# A minibinder against SprT from Pseudomonas paraeruginosa

Target, protein SprT: MPEHLNARVEACYRQAEDFFQRTFPRPTVSFRLRGQKAGVAHLDENLLRFNPQLYRENREHFLEQTVAHEVAHLIAHQLFGPRIRPHGEEWQLIMRGIYGLPPDRCHTYAVKRRTATRYLYRCHCPEHNDFPFSAQRHNLVAKGRRYYCRRCKATLVFSGEVTRD

Starting binder, 75 residues: MTEEEKKILRKVIEVMKKFRKKGGKMKKKSPMLFDLLFSGDANDVKEFLEKLGEPISEKEFEKLERVADKISKAL

Backbone model:
Amino acid sequence: MPEHLNARVEACYRQAEDFFQRTFPRPTVSFRLRGQKAGVAHLDENLLRFNPQLYRENREHFLEQTVAHEVAHLIAHQLFGPRIRPHGEEWQLIMRGIYGLPPDRCHTYAVKRRTATRYLYRCHCPEHNDFPFSAQRHNLVAKGRRYYCRRCKATLVFSGEVTRD
Amino acid sequence: MTEEEKKILRKVIEVMKKFRKKGGKMKKKSPMLFDLLFSGDANDVKEFLEKLGEPISEKEFEKLERVADKISKAL
Repeated sequence: MPEHLNARVEACYRQAEDFFQRTFPRPTVSFRLRGQKAGVAHLDENLLRFNPQLYRENREHFLEQTVAHEVAHLIAHQLFGPRIRPHGEEWQLIMRGIYGLPPDRCHTYAVKRRTATRYLYRCHCPEHNDFPFSAQRHNLVAKGRRYYCRRCKATLVFSGEVTRD
Repeated sequence: MTEEEKKILRKVIEVMKKFRKKGGKMKKKSPMLFDLLFSGDANDVKEFLEKLGEPISEKEFEKLERVADKISKAL
């Protein structure tokens, strides 16, 4: 029902407004979209278009993820302006930071294609697990950055182990 | 996310916006700050902010730690 989809759009906007302590103009929501795309965000027109057939076939995913994906485009545009990449860092911040959702670019059931490479670091704690560093943080260590265990205060040292999700 | 956690994240976002509007090398500081925030280490974000002339208090740092952790773990 369009009622539930519209309610999810409103909920996403309320979350953004609560977070940023400002108002955001509500979009026009249209159900005139065909083909393989689940939704399209029209930034300049403040318009969201959703595919009613794909919505009916995938209600849970639509309400859980697709609506937030498209709303996040409008929010990012209004916060950072038009000179941002559609699925760039700004959009990803909205998805992760406000909606708590993975910033997947596709509206399909396909598993995320990129694996996250983690560089395992260690300290002296007898029961402490590995500290998985991102590639960015690992590179900062190579440039001289030092990181410390909050518990034992030891410098974290690269173990030589790398994992991939 | 608590109101204080939201406040510190908003401060970081405003710094990102500020440096996006500047030309030259300063414009590139915004993408670097995004990368550090997504890595989840609040110390890195704090140090980068200090180098940019945007220091944060110890109380703000405590909230930044929680925010950075939450953002880095979101799937």

The starting binder lies across the target's Phe19, Phe20, Phe80 and Leu93, a hydrophobic patch bordered by Asp18, Arg83, Glu89, Glu90 and Arg96. Acidic binder residues also reach a basic flank around target Arg137 and Arg145. All structures and binding effects here are computed, not measured. Mutations are always in the binder, and each design is built on and compared with the current lead, initially the starting binder.

## The hydrophobic patch and basic flank

The first design changes arginine 10 to glutamate and phenylalanine 38 to valine. Arg10 packs on target Phe19 and Phe20 and hydrogen-bonds to the Phe19 backbone, while Phe38 lies against target Glu89, Gln92, Leu93 and Arg96. The pair is expected to hurt. No reliable pose emerges, but glutamate cannot donate that hydrogen bond, and valine may be too short.

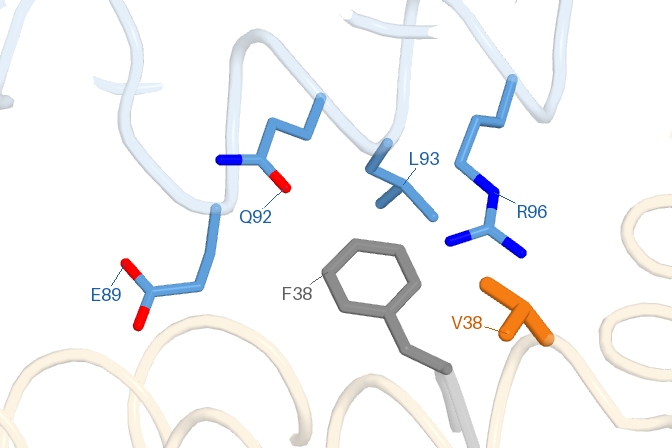
Phenylalanine 38 to valine beside Glu89, Gln92, Leu93 and Arg96, with the old side chain gray, the new one orange and target residues blue. Only one of the repeated predictions is pictured each time, with dashes for its possible hydrogen bonds; only those that persist from model to model count as bonds in the text.

Arginine 10 to leucine is next paired with aspartate 44 to tyrosine. Asp44 forms salt bridges with target Arg137 and Arg145 and a hydrogen bond with Tyr147. This design is predicted to bind worse. Its placement is uncertain, and losing either polar side chain could be responsible.

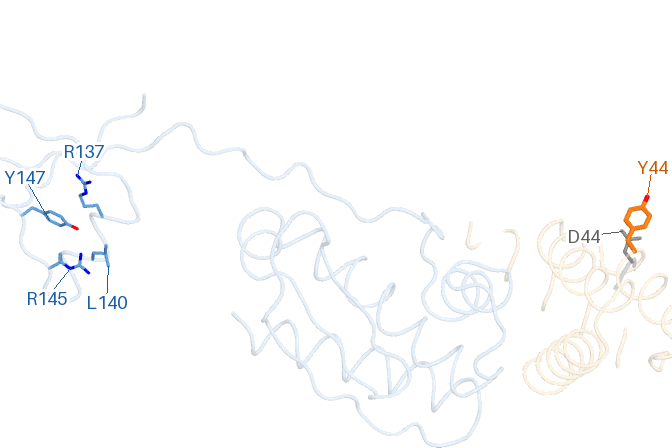
Aspartate 44 to tyrosine near target Arg137, Leu140, Arg145 and Tyr147.

Another design changes lysine 17 to asparagine and alanine 74 to arginine. Lys17 touches target Phe80 and bonds to the Leu79 backbone, and Ala74 rests on target Arg96. The mutations are expected to hurt, and leave no dependable pose. Asparagine may lack reach, and arginine may be repelled by Arg96.

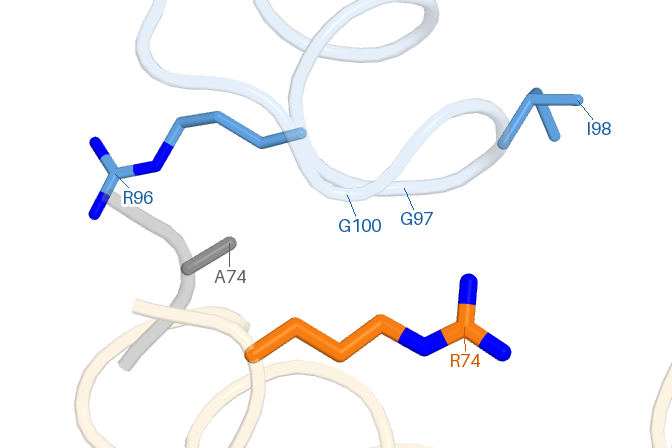
Alanine 74 to arginine near target Arg96, Gly97, Ile98 and Gly100.

Proline 31 to glutamate, at a residue grazing target Glu89, accompanies phenylalanine 38 to tyrosine, beside target Leu93. Binding is predicted to be worse. With the pose unresolved, repulsion from Glu89 and a poorly accommodated hydroxyl are only possibilities.

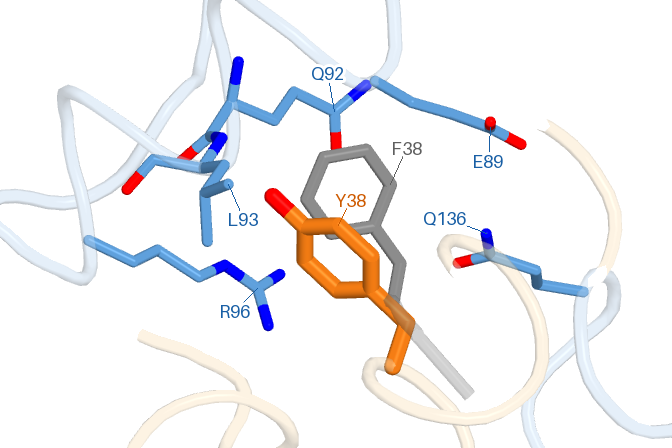
Phenylalanine 38 to tyrosine near target Glu89, Gln92, Leu93, Arg96 and Gln136.

Lysine 6 to phenylalanine and aspartate 41 to valine replace residues that pair with target Asp18 and Arg137, respectively. Together they are expected to hurt. The complex cannot be placed with confidence, though neither replacement could form a salt bridge. The starting binder remains the lead.

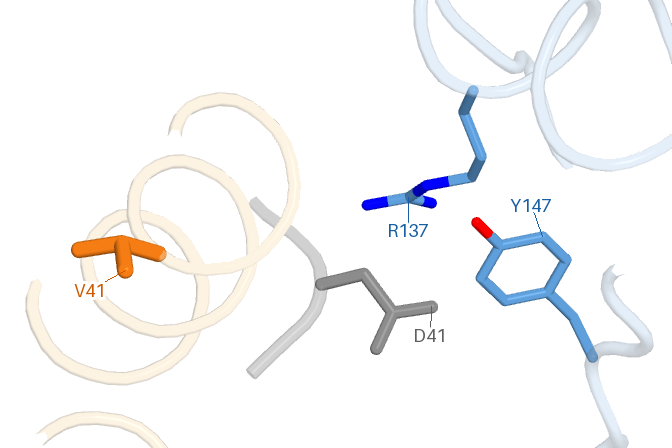
Aspartate 41 to valine, laid onto the earlier pose near target Arg137 and Tyr147.

## The Glu89 edge and the loop beyond Arg96

Aspartate 35 to glutamine is combined with alanine 74 to valine. Asp35 touches target Gln136 and sits near the like-charged Glu89, while Ala74 contacts only target Arg96. The design is predicted to bind far better and becomes the current lead. Gln35 hydrogen-bonds to Glu89, and Val74 adds a backbone bond to Arg96 and packing on target Gly100, Leu101 and Pro102. Relieved repulsion and broader packing probably outweigh the loss of binder Asp41's salt bridge.

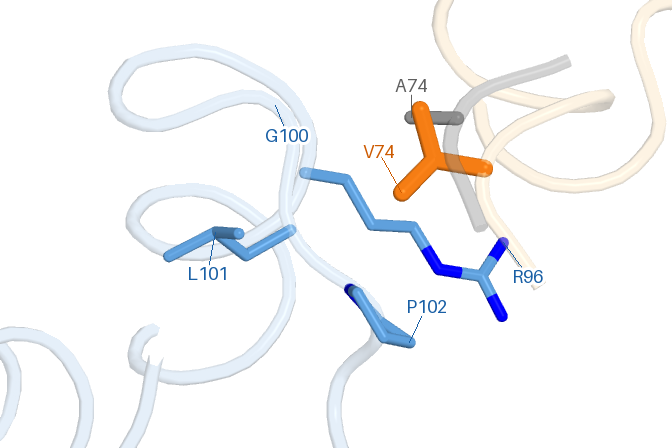
Alanine 74 to valine against target Arg96, Gly100, Leu101 and Pro102.

The next mutations are arginine 10 to asparagine, at the contact with target Phe19, and isoleucine 71 to tyrosine, where Ile71 packs on target Arg96 and Gly97. They are expected to hurt greatly. No trustworthy pose results, but asparagine may fall short of Phe19, or tyrosine may crowd the target helix.

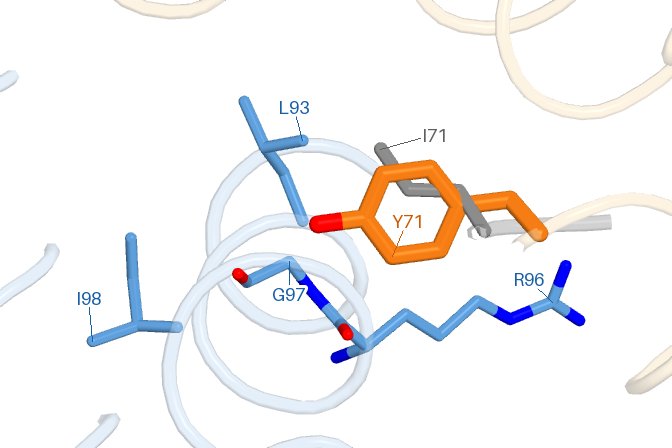
Isoleucine 71 to tyrosine, laid onto the earlier pose near target Leu93, Arg96, Gly97 and Ile98.

Proline 31 to serine and leucine 75 to glutamine alter residues that only brush the target, at Glu89 and at Pro102 and Pro103, respectively. This pair is expected to help and is carried forward. Ser31 hydrogen-bonds to Glu89, and binder Arg10 gains packing on target Phe20. Gln75 remains peripheral, so the new bond is a plausible but unisolated cause.

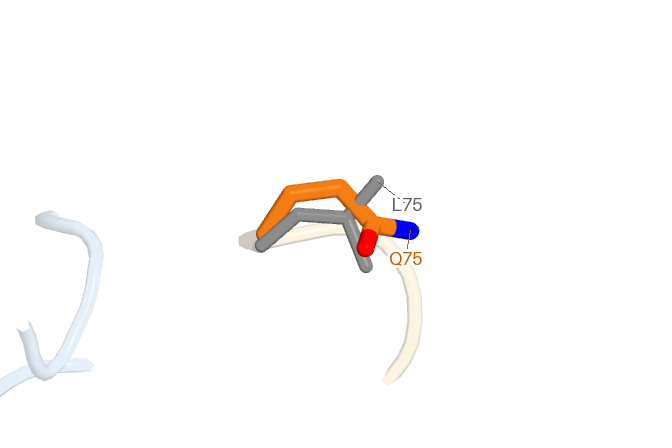
Leucine 75 to glutamine, with no target residue close enough to draw.

## The face around Phe80 and Leu93

One design changes lysine 6 to glutamine, lysine 17 to glutamate and arginine 20 to lysine. Lys6 pairs with target Asp18, Lys17 touches Phe80, and Arg20 engages target Ile84, Glu90 and the Arg83 backbone. It is predicted to bind far worse. Glu17 gains a salt bridge with target Arg22 and Lys20 keeps the one with Glu90, but the Asp18, Arg83 and Ile84 contacts disappear. These losses may outweigh the new pairing.

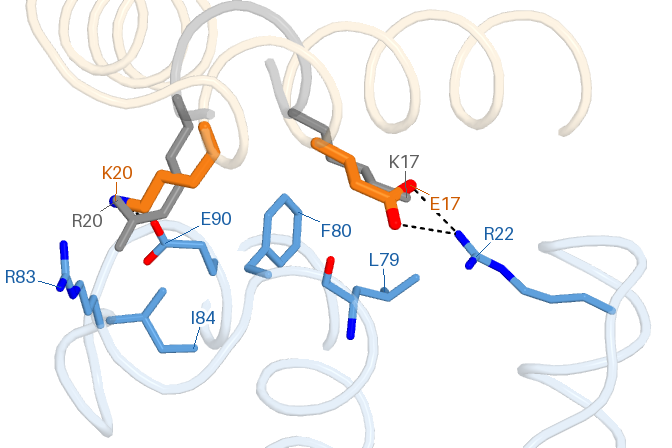
Arginine 20 to lysine and lysine 17 to glutamate near target Arg22, Leu79, Phe80, Arg83, Ile84 and Glu90.

Phenylalanine 34 to alanine and phenylalanine 38 to leucine replace rings that together cover target Phe80, Glu89, Glu90, Gln92, Leu93 and Arg96. The result is predicted to bind better and takes the lead. Ala34 touches only Glu89, while Leu38 retains Glu89, Gln92 and Leu93. Binder Ile13 and Met16 gain packing on Phe80, and binder Leu9 on target Gly97, suggesting that less bulk lets the first helix settle closer.

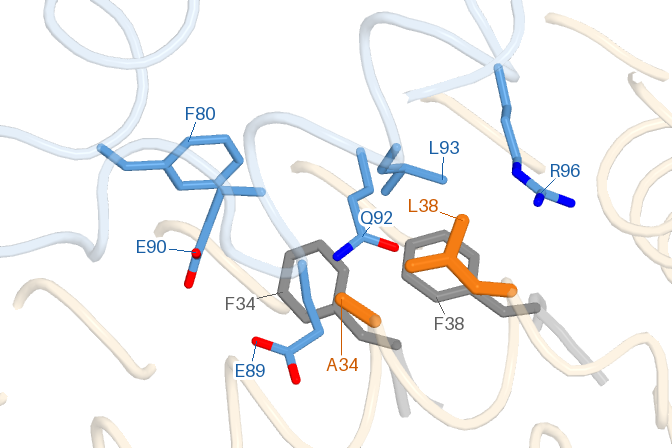
Phenylalanine 38 to leucine and phenylalanine 34 to alanine near target Phe80, Glu89, Glu90, Gln92, Leu93 and Arg96.

Serine 31 to glycine is tested with alanine 34 to aspartate. In the current lead, Ser31 bonds to target Glu90 and Ala34 touches Glu89. A large loss of binding is predicted. Gly31 makes no lasting contact, Asp34 lies near both glutamates, and the pose shifts. Repulsion and the missing hydrogen bond could both contribute.

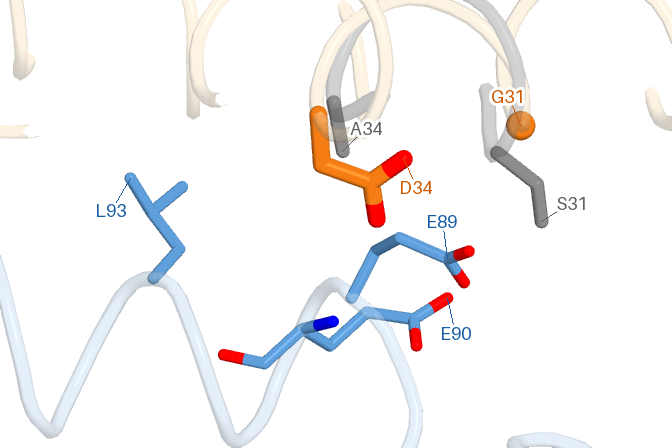
Alanine 34 to aspartate and serine 31 to glycine near target Glu89, Glu90 and Leu93, with the old binder laid onto the new pose.

Leucine 9 to phenylalanine and leucine 38 to tyrosine enlarge residues packed on target Phe19 and Gly97, and on Glu89, Gln92 and Leu93, respectively. The design is predicted to bind much worse. Phe9 reaches Leu93 and Tyr38 reaches target Arg96, but binder Ile13, Leu37 and Ser72 all lose contacts. The rings may displace their neighbours.

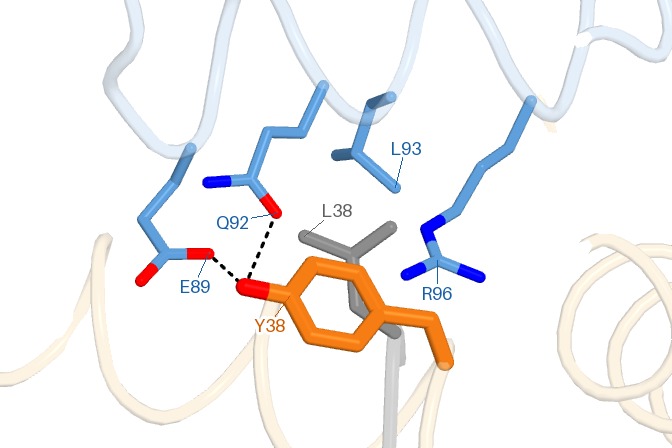
Leucine 38 to tyrosine against target Glu89, Gln92, Leu93 and Arg96.

Alanine 34 to histidine and glutamine 35 to tyrosine both alter residues beside target Glu89, which Gln35 now only skims. They are expected to hurt substantially. His34 bonds to the Glu89 backbone and touches target Leu93, while Tyr35 finds no stable partner. Binder Met16 and Arg20 lose target Phe80, again suggesting that bulk here holds the first helix away.

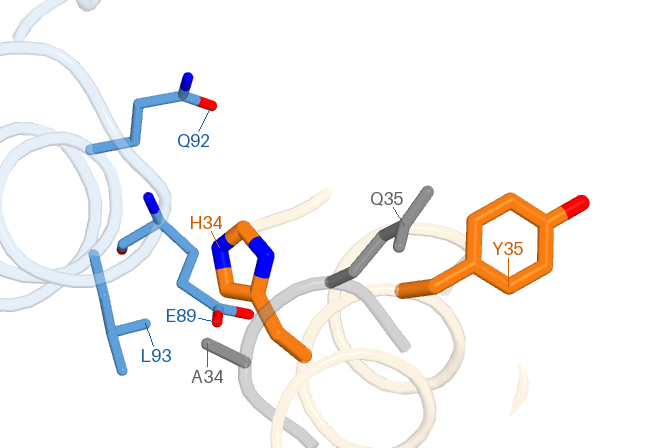
Alanine 34 to histidine and glutamine 35 to tyrosine near target Glu89, Gln92 and Leu93.

## The rim of the site

Lysine 17 to methionine comes with serine 72 to tryptophan. Lys17 packs on target Leu79 and Phe80, and Ser72 makes a backbone bond with target Arg96. Predicted binding is about the same, so the lead stands. Both contacts persist, probably because one needs only a long side chain and the other relies on the backbone.

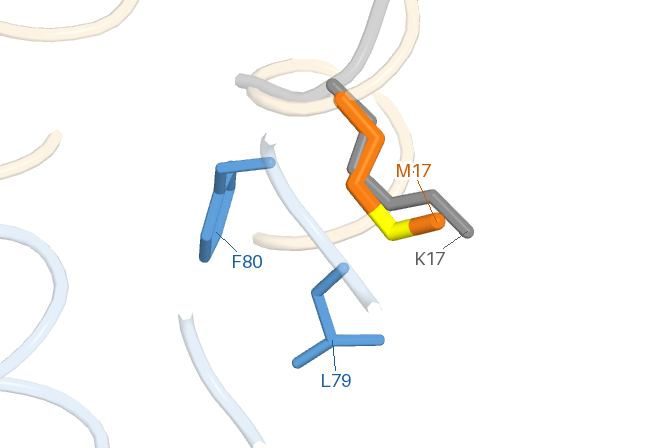
Lysine 17 to methionine beside target Leu79 and Phe80.

Lysine 17 to arginine, at that same contact, joins phenylalanine 19 to leucine and lysine 27 to glutamate. The binder's Phe19 has no consistent target contact, and Lys27 sits near the positive target Arg83. The combination is expected to help and becomes the current lead. Glu27 forms a salt bridge with Arg83, Arg17 bonds to the target Leu79 backbone despite nearby Arg22, and Leu19 stays off the interface. The charge reversal is an appealing explanation, though it is not tested alone.

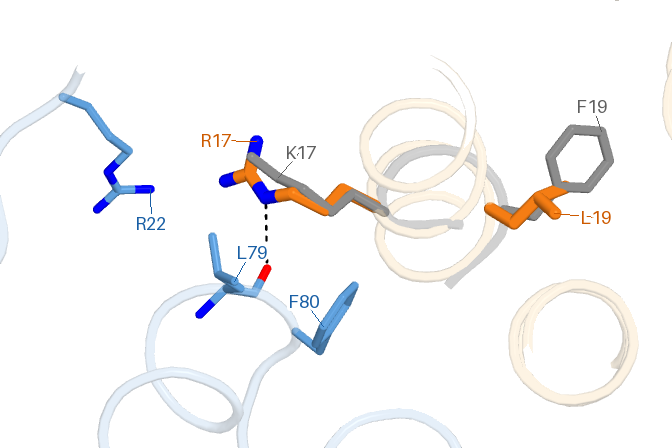
Lysine 17 to arginine and phenylalanine 19 to leucine near target Arg22, Leu79 and Phe80.

Lysine 6 to arginine and leucine 37 to isoleucine modify residues contacting target Asp18 and Phe19, and target Leu93, respectively. The design is predicted to bind about equally well and is not kept. These contacts all survive, as the similar chemistry would suggest.

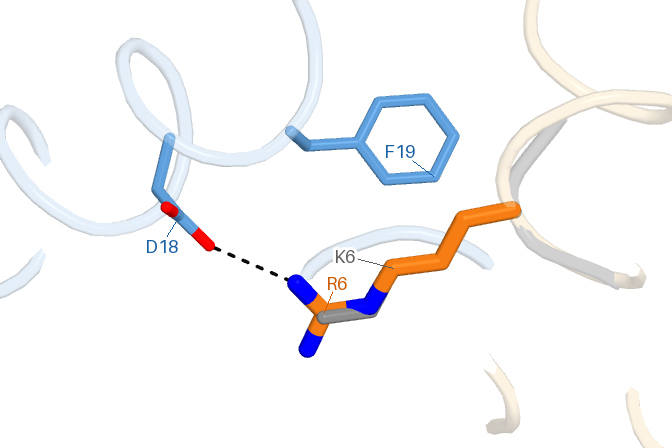
Lysine 6 to arginine beside target Asp18 and Phe19.

## The complete interface

The best design carries Arg17, Leu19, Glu27, Ser31, Ala34, Gln35, Leu38, Val74 and Gln75. It is predicted to bind far better than the start, with a confidently modelled interface.

Final binder: MTEEEKKILRKVIEVMRKLRKKGGKMEKKSSMLAQLLLSGDANDVKEFLEKLGEPISEKEFEKLERVADKISKVQ

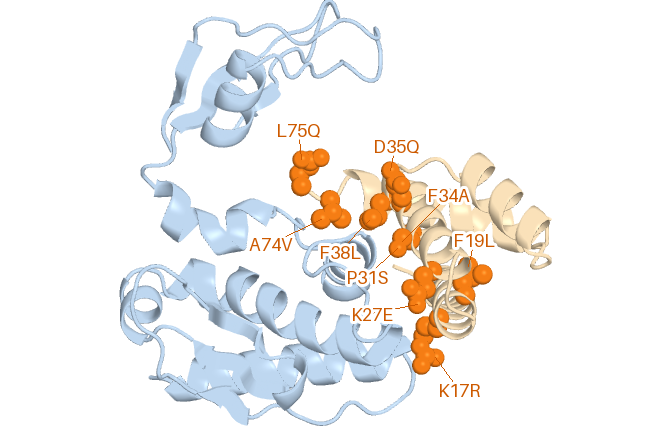
The final complex, with the target pale blue, the binder pale orange and side chains that differ from the start as orange spheres.

The predictions favor aliphatic side chains at binder positions 9, 13, 16, 37, 38 and 71, covering target Phe19, Phe20, Phe80, Leu93 and Gly97. Valine at 74 extends this surface to target Pro102. Small Ala34 with Leu38 is preferred, while designs adding rings at 9, 34, 35 or 71, or tyrosine at 38, are predicted to bind worse.

Around this core, the predictions favor lysine or arginine at 6 for target Asp18, arginine at 10 for the Phe19 backbone, a long side chain at 17 over Leu79 and Phe80, arginine at 20 for Glu90, and glutamate at 27 for Arg83. Binder positions 31, 34 and 35 face target Glu89 and Glu90 and are best kept free of acids, with serine at 31 and glutamine at 35. The basic flank around target Arg137 is not part of the final interface. Because mutations come in groups, each single-position preference remains an inference.